Client: Which surface of the target, a GLPGLI family protein, does this nanobody cover?

Consultant: It lies across a set of beta strands and their neighbouring loops, where aromatic and aliphatic side chains sit among polar ones. The structures and binding effects here may be plausible, but all are computed, not measured.

Client: The target's sequence is: MTKLIFIITTLLYCTITFGQDSITEKDSYFPLAKGISKTLTWYKNKYREVIKDTITFEGEVYTQVAQIFPPDETINMYYRNSNDTIYYFNEVKRTDMPFFSINPVEGETTANGTVRKVGATLKTPKGKLADLLVIEMLYASGQKDTRYYKKGLGLVAVKNNGRLVCYYVPD

The starting nanobody's is: EVQLVESGGGLVQPGGSLTLSCAASGFTSLIKNMAWYRQAPGKKRELVAFILGKSITHYMDSVKGRFTISRDNAKNSVYLQMNSLRAEDTAVYYCAASTGGFSASSWGQGTLVTVSS

Backbone model:
């Protein structure tokens, strides 16, 4: 009775913490939960990004992320989260590589660029976005991408050489 | 590991035409989009046009109606037909390819286009 009461009490508190999985997705700059979707525009090309089922490549489990461009083009990308690092699967090399950390620190440089700001705002044709993670990538070609991420949504805007070329379209 | 080789650059008079070609080799089956960029002296490299899949295209404003991007997926090639060329089109033109996302993962060596009388 006493041990059973203790176990029941622990399960009740664990049940209360079940909302943490939902909060975790809402707190992630790169959510990978199946069914999350958003609409973006890329150089006037409107597309949906949809998080799909998982797939196994080379013994690791990846989440499929589909970019769907009407009428008939789909681009699939494959990501996994390991120890708060998002890995991108390179289908050509059949290996993955770190893409970025979902626990960013301003000024930190990773393989995917430099964390320029946490908590930024951005004006877009579809409204103002707030509380953004800003990652800046300077390529060897001289091209520069500035990528904007929002908790619970993921990527919401891209600038290329200062020009806004991709932005979130609210549902 | 995608390698890109451009060709077709050269000297041309204003009002003339050129066709740039870019052949992809290596692991080409995963190329999702191909693009042309250009870099004029003292300027940053800028997107001229891209093609995603078979038919989703974009052009920079100053080349719309004059330039046409096309793609032969069977040959893993992209082309840029440039008509009504102007002096301001003078630049090194670069072919680029991406296996996903918005940024190119592979670049060619560039081909020079000079528009001069």
């Amino acid at each position: 009775m006493t041990k059973l009461i203790f176990i029941i009490t622990t399960l009740l508190y664990c049940t209360i913490t079940f909302g943490q999985d939902s909060i975790t997705e809402k707190d992630s700059y790169f959510p990978l939960a199946k069914g999350i979707s958003k609409t973006l525009t890329w150089y006037k090309n409107k597309y949906r990004e949809v998080i799909k089922d998982t797939i196994t490549f080379e013994g690791e489990v990846y989440t499929q992320v589909a970019q769907i461009f009407p009428p008939d083009e789909t681009i699939n990308m494959y990501y996994r989260n390991s120890n708060d690092t998002i890995y991108y699967f390179n289908e050509v090399k059949r290996t993955d590589m770190p893409f970025f950390s979902i626990n960013p620190v301003e000024g930190e440089t990773t393989a995917n660029g430099t964390v320029r700001k946490v908590g930024a705002t951005l004006k877009t044709p579809k409204g103002k976005l707030a509380d953004l993670l800003v990652i800046e990538m300077l390529y060897a070609s001289g091209q520069k991408d500035t990528r904007y991420y929002k908790k619970g949504l993921g990527l919401v805007a891209v600038k290329n050489n200062g020009r806004l070329v991709c932005y979130y379209v609210p549902d | 590991e995608v390698q890109l080789v451009e060709s077709g650059g050269g000297l041309v008079q204003p009002g003339g035409s050129l066709t740039l070609s870019c052949a992809a080799s290596g692991f080409t089956s995963l190329i999702k989009n191909m693009a042309w960029y250009r870099q004029a002296p003292g300027k940053k490299r800028e997107l001229v046009a891209f093609i995603l899949g078979k038919s989703i295209t974009h052009y920079m404003d100053s080349v719309k109606g004059r330039f046409t991007i096309s793609r032969d997926n069977a040959k893993n090639s992209v082309y840029l037909q440039m008509n009504s060329l102007r002096a301001e089109d003078t630049a090194v033109y670069y072919c680029a390819a991406s296996t996903g996302g918005f940024s190119a993962s592979s670049w060619g060596q560039g081909t020079l286009v000079t528009v001069s009388s």

Numbering runs sequentially along each chain, with no antibody scheme, and each variant is compared with the reference, the best design so far. The binder's Leu52, in CDR2, rests against the target's Trp42, Phe69, Glu73 and Ile75. Does Leu52Asn improve or worsen binding?

Consultant: It worsens predicted binding severely. The variant has no reliable placement on the target, so its contacts are unknown. A short, polar amide is probably a poor substitute for leucine in this mostly hydrophobic patch.

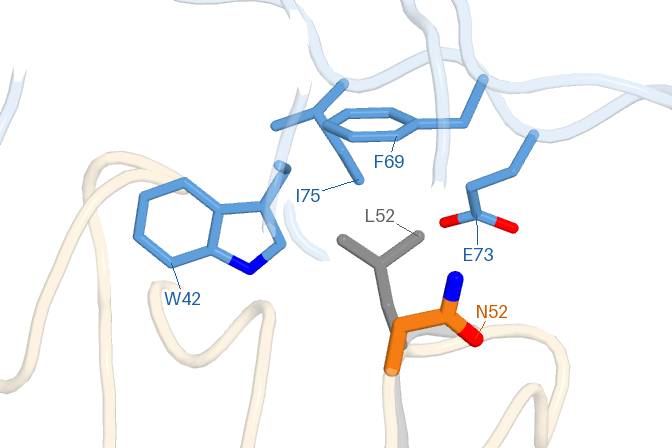
Leu52Asn, with the old side chain in gray, the new one in orange, and the target's Trp42, Phe69, Glu73 and Ile75 in blue. In every panel, a dashed line is a polar contact in that particular model; only those that persist from model to model count as bonds in the text.

Client: The binder's Lys32, in CDR1, lies against the target's Ile75. Would swapping the reference for the Lys32Ile variant improve things?

Consultant: No, the prediction is a major setback, with no convincing bound arrangement. A hydrophobic neighbour does not guarantee that isoleucine fits. Lysine's long, flexible chain or its charged tip may be needed here.

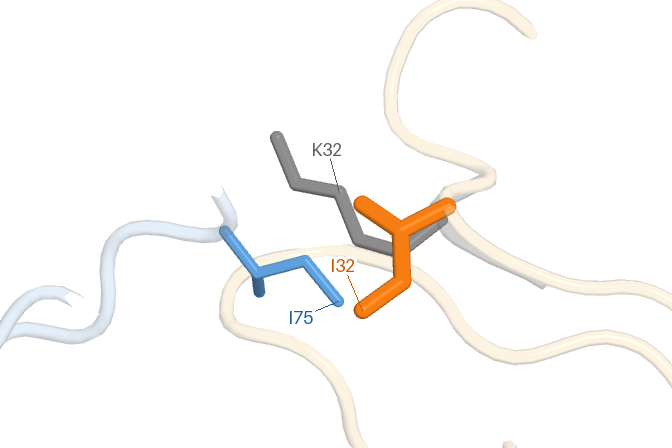
Lys32Ile beside the target's Ile75, with the variant laid onto the reference's pose.

Client: The binder's His58, in CDR2, touches the target's Tyr43. His58Asn: good idea or bad idea?

Consultant: Bad idea in this reference; predicted binding drops. Where the variant sits is uncertain, so there are no contacts to explain the loss. The starting design remains the reference.

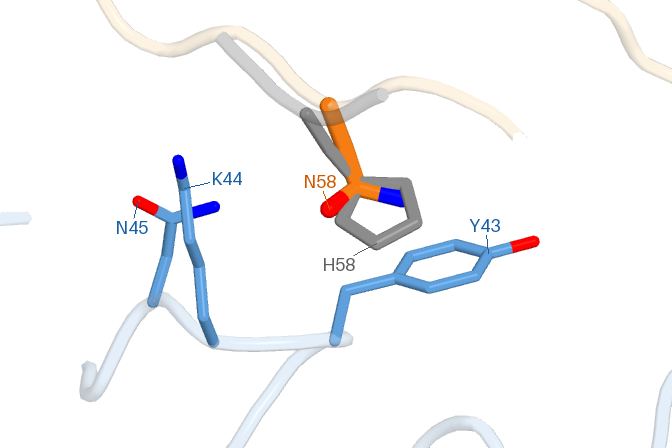
His58Asn with the target's Tyr43, Lys44 and Asn45.

Client: The binder's Asn33, in CDR1, only grazes the target's Trp42. Give me a call on Asn33Val: keep, cut or indifferent?

Consultant: Keep; modelled binding improves, and this variant becomes the reference. Val33 just brushes the target's Ile75, so direct contact explains little. A small nonpolar side chain may suit these hydrophobic surroundings better, or help shape the loop.

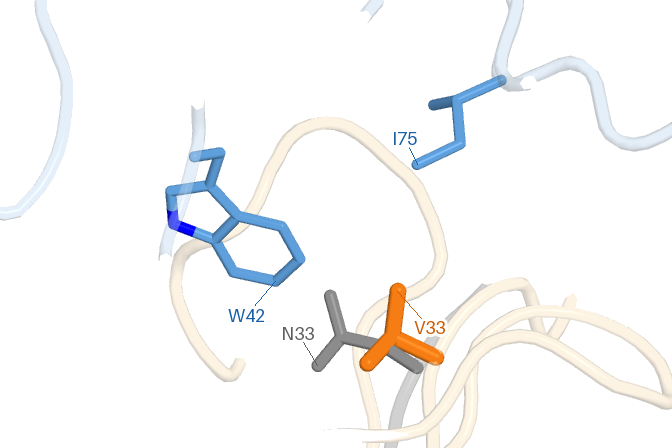
Asn33Val with the target's Trp42 and Ile75.

Client: The binder's Phe102, in CDR3, now nestles among the target's Trp42, Tyr47, Gln67, Phe69 and Ile75. Does Phe102Tyr weaken the interaction?

Consultant: No, the computed interaction is essentially unaffected, and the reference stands. The ring moves over to the target's Phe99 and Leu155. The binder's Arg45 loses its contact with target Ser141, and its Ser103 loses a hydrogen bond to target Tyr139, while its Lys64 escapes the like charge of target Lys44. These changes may roughly cancel.

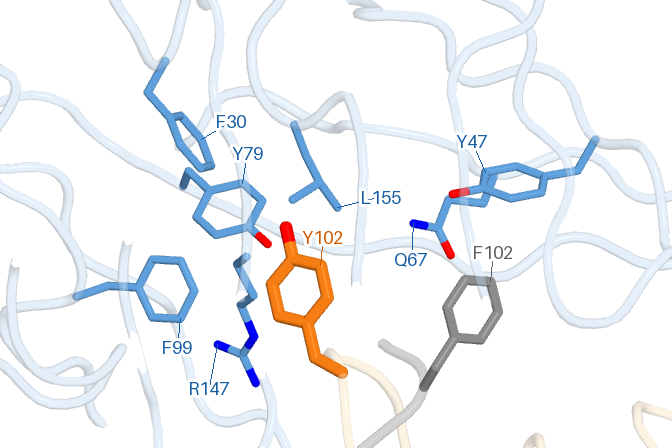
Phe102Tyr with the target's Phe30, Tyr47, Gln67, Tyr79, Phe99, Arg147 and Leu155.

Client: With Val33 in place, the binder's His58 still leans on the target's Tyr43. Can you tell me whether His58Asn improves or worsens binding here?

Consultant: It improves predicted binding, so the reference now carries Val33 and Asn58. Asparagine meets the same Tyr43, and the contacts do not account for the gain. Only position 33 differs from the earlier comparison, so this mutation's effect appears to depend on what sits there.

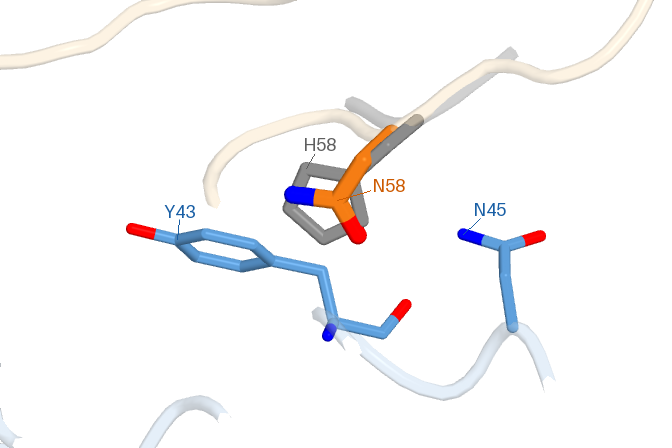
His58Asn with the target's Tyr43 and Asn45.

Client: The binder's Ile56, in CDR2, contacts the target's Asn45, Phe69 and Glu73. Would the Ile56Thr variant be an improvement on the reference?

Consultant: No, it is expected to be a large setback. Threonine touches and hydrogen-bonds to Glu73 but leaves Asn45 and Phe69, and the binder shifts. Its Phe27 and Leu30 lose their hold around the target's Val92, although new contacts appear, including its Ser29 against that valine. The hydrogen bond apparently cannot repay the lost nonpolar packing.

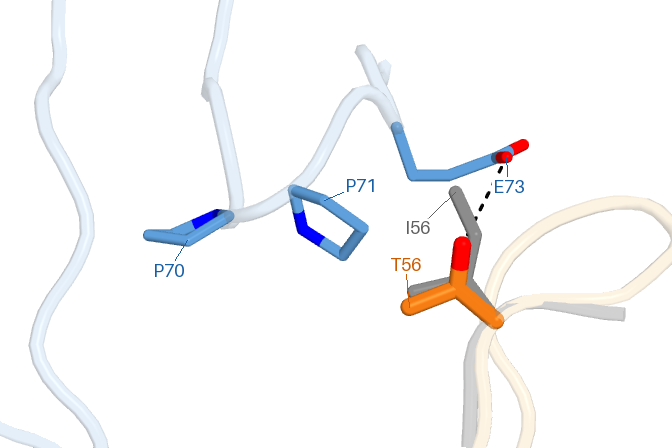
Ile56Thr with the target's Pro70, Pro71 and Glu73, the old binder laid onto the new pose.

Client: Take that same Ile56, against the target's Asn45, Phe69 and Glu73. Is Ile56Val a good idea or a bad one?

Consultant: A bad one here; modelled binding falls, though less than with threonine. Valine keeps the same partners and stays nonpolar. Being one carbon smaller, it may fit less snugly in this reference.

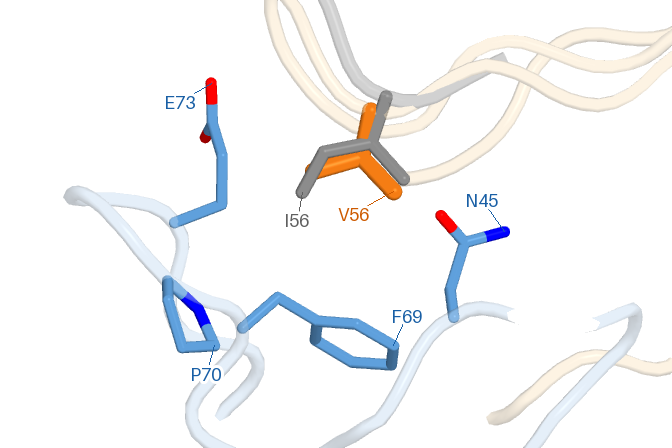
Ile56Val with the target's Asn45, Phe69, Pro70 and Glu73.

Client: The binder's Leu52 currently sits against the target's Phe69, Glu73 and Ile75. Keep, cut or indifferent on Leu52Met?

Consultant: Cut; binding is predicted to worsen. Methionine retains Phe69 and Ile75 and reaches the target's Trp42, but gives up Glu73. Together with the larger loss for asparagine, this suggests that the site favors both a hydrophobic side chain and leucine's branched shape.

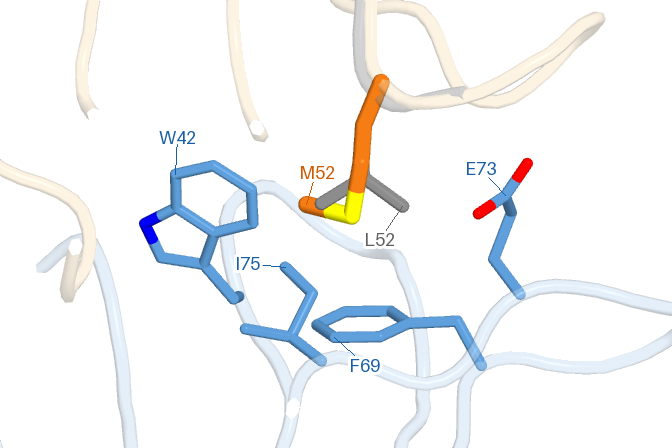
Leu52Met with the target's Trp42, Phe69, Glu73 and Ile75.

Client: The binder's Lys32 still rests on the target's Ile75. Does Lys32Leu weaken the interaction?

Consultant: Yes, it weakens the predicted interaction sharply, and no trustworthy complex emerges. Leucine and isoleucine branch differently yet fare alike, which points toward what both lack: lysine's reach and positive charge.

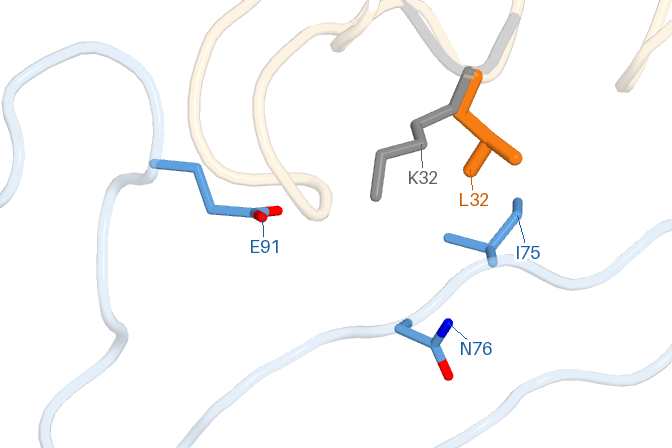
Lys32Leu with the target's Ile75, Asn76 and Glu91, the variant laid onto the reference's pose.

Client: The binder's Phe27, in CDR1, covers Val92 in a target loop. Can you tell me whether Phe27Ala improves or worsens binding to the target?

Consultant: Neither; it looks neutral in the predictions, and the reference keeps Phe27. Alanine hardly reaches Val92, so the large ring's contact seems to contribute little.

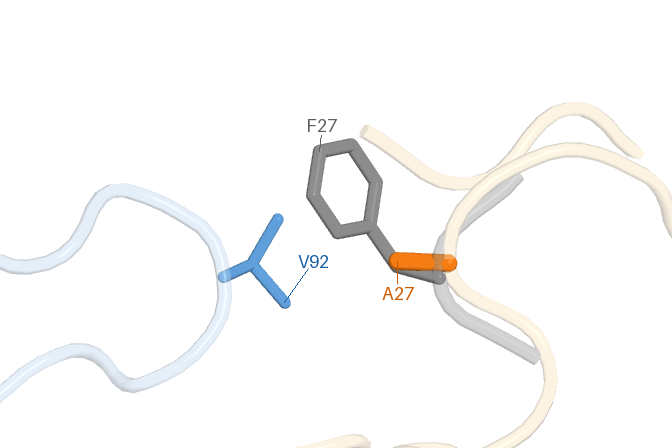
Phe27Ala beside the target's Val92.

Client: Staying with the binder's Phe27 and its contact with the target's Val92, would switching to the Phe27Glu variant help?

Consultant: No, that is a predicted setback. Glutamate lies against the target's Val92 and Lys93, but no salt bridge is evident. Since alanine is tolerated, the cost probably comes from putting a charge beside nonpolar valine, more than from losing the ring.

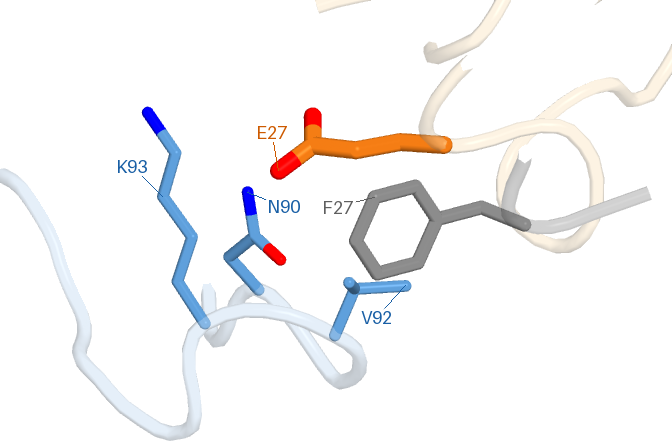
Phe27Glu with the target's Asn90, Val92 and Lys93.

Client: In the reference with Asn58, the binder's Phe102 touches the target's Trp42, Tyr47, Gln67 and Phe69. Phe102Tyr here: good idea or bad?

Consultant: Bad idea; computed binding drops. Tyrosine again leaves that patch, this time for the target's Arg147 and Leu155. Its hydroxyl may be awkward to accommodate in the original spot, with a cost for moving that depends on the rest of the binder.

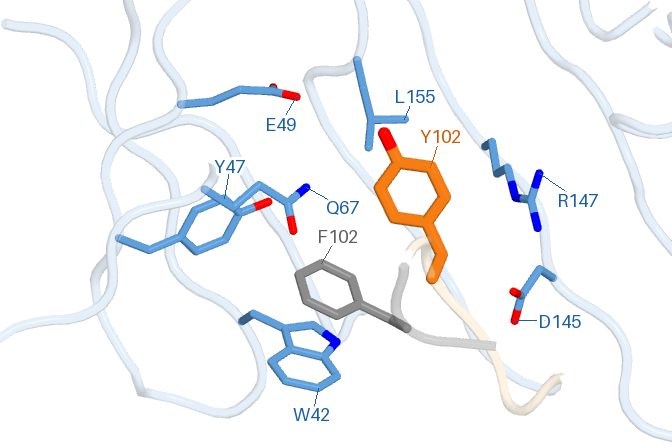
Phe102Tyr with the target's Trp42, Tyr47, Glu49, Gln67, Asp145, Arg147 and Leu155.

Client: The binder's Lys54, in CDR2, makes a backbone hydrogen bond to the target's Glu73. What is your call on Lys54Leu?

Consultant: Cut; predicted binding worsens. The backbone bond survives, so it does not explain the loss. Lysine may offer a general attraction to the acidic Glu73, or simply tolerate exposure to water better than leucine.

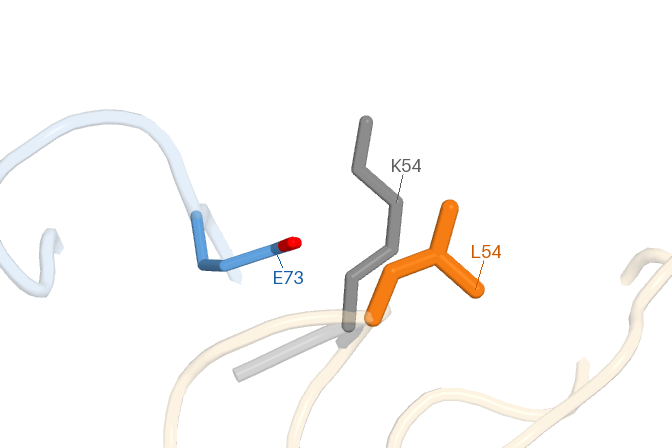
Lys54Leu beside the target's Glu73.

Client: The binder's Gly101, in CDR3, makes only glancing contact with the target's Met77. Does Gly101Ile weaken the interaction?

Consultant: No, the modelled interaction tightens, and Ile101 joins the reference. It settles against the target's Trp42, Tyr47, Gln67 and Phe69, the patch previously held by the binder's Phe102. That phenylalanine now reaches the target's Leu155 and Val158 and makes a backbone hydrogen bond to its Arg147. Covering both patches probably outweighs the packing lost between binder Thr99 and target Val92, and between binder Ser103 and target Tyr139.

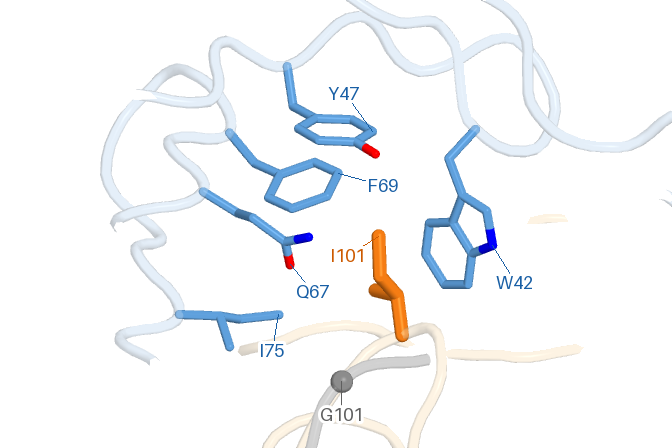
Gly101Ile with the target's Trp42, Tyr47, Gln67, Phe69 and Ile75, the old binder laid onto the new pose.

Client: The binder's Ser105, also in CDR3, has no lasting contact with the target. Does Ser105Pro improve or worsen binding?

Consultant: Neither; predicted binding is level, so serine stays. Proline makes no consistent contact either, and the loop appears to tolerate its stiffer backbone without benefiting.

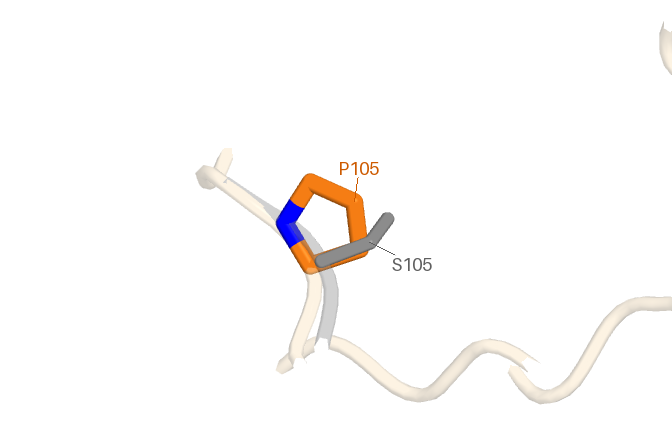
Ser105Pro, with no target residue near enough to be drawn.

Client: With Ile101 present, the binder's Ile56 touches the target's Asn45 and Phe69. Would replacing the reference with the Ile56Val variant improve binding?

Consultant: No, it is predicted to be a lateral change, and isoleucine stays. Valine keeps those partners and also meets the target's Glu73. Its earlier penalty is gone, perhaps because the added CDR3 packing makes the exact fit here less important.

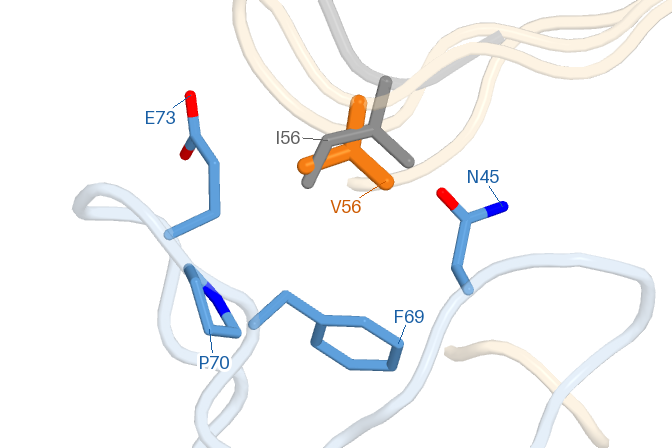
Ile56Val with the target's Asn45, Phe69, Pro70 and Glu73.

Client: Which design ranks best overall?

Consultant: The one carrying Asn33Val, His58Asn and Gly101Ile, which is predicted to bind far better than the start and has a confidently modelled interface. Its sequence is: EVQLVESGGGLVQPGGSLTLSCAASGFTSLIKVMAWYRQAPGKKRELVAFILGKSITNYMDSVKGRFTISRDNAKNSVYLQMNSLRAEDTAVYYCAASTGIFSASSWGQGTLVTVSS

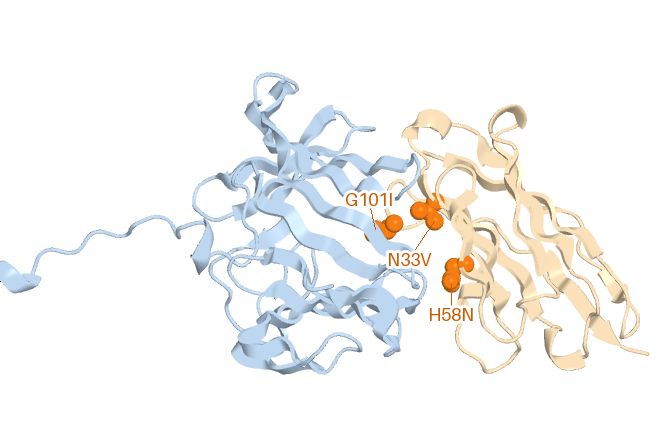
The whole final complex, with the target in pale blue, the binder in pale orange and the side chains that differ from the start as orange spheres.

Client: So what does this target want from a binder?

Consultant: The predictions favor nonpolar coverage around the target's Trp42 and Phe69. On the binder, that means leucine at 52, isoleucine at 101 and isoleucine at 56, where valine also serves once Ile101 is present. The binder's Phe50 spans the target's Trp42 and Tyr43, though no variant tests it, while its Phe102 extends the coverage to the target's Leu155, Val158 and Cys166. Valine is favored at binder position 33, and asparagine at 58 only alongside it.

They also favor keeping the binder's lysines at 32 and 54. In the final model, Lys32 forms a salt bridge with the target's Glu73 and a hydrogen bond to the backbone of target Thr74, neither of which an aliphatic side chain can supply. Binder positions 27 and 105 look more forgiving, accepting alanine and proline respectively.

The changes to avoid, on these predictions, are small polar residues at binder positions 52 and 56, methionine at 52, aliphatic replacements for either lysine, and glutamate at 27. Tyrosine at 102 is neutral at best.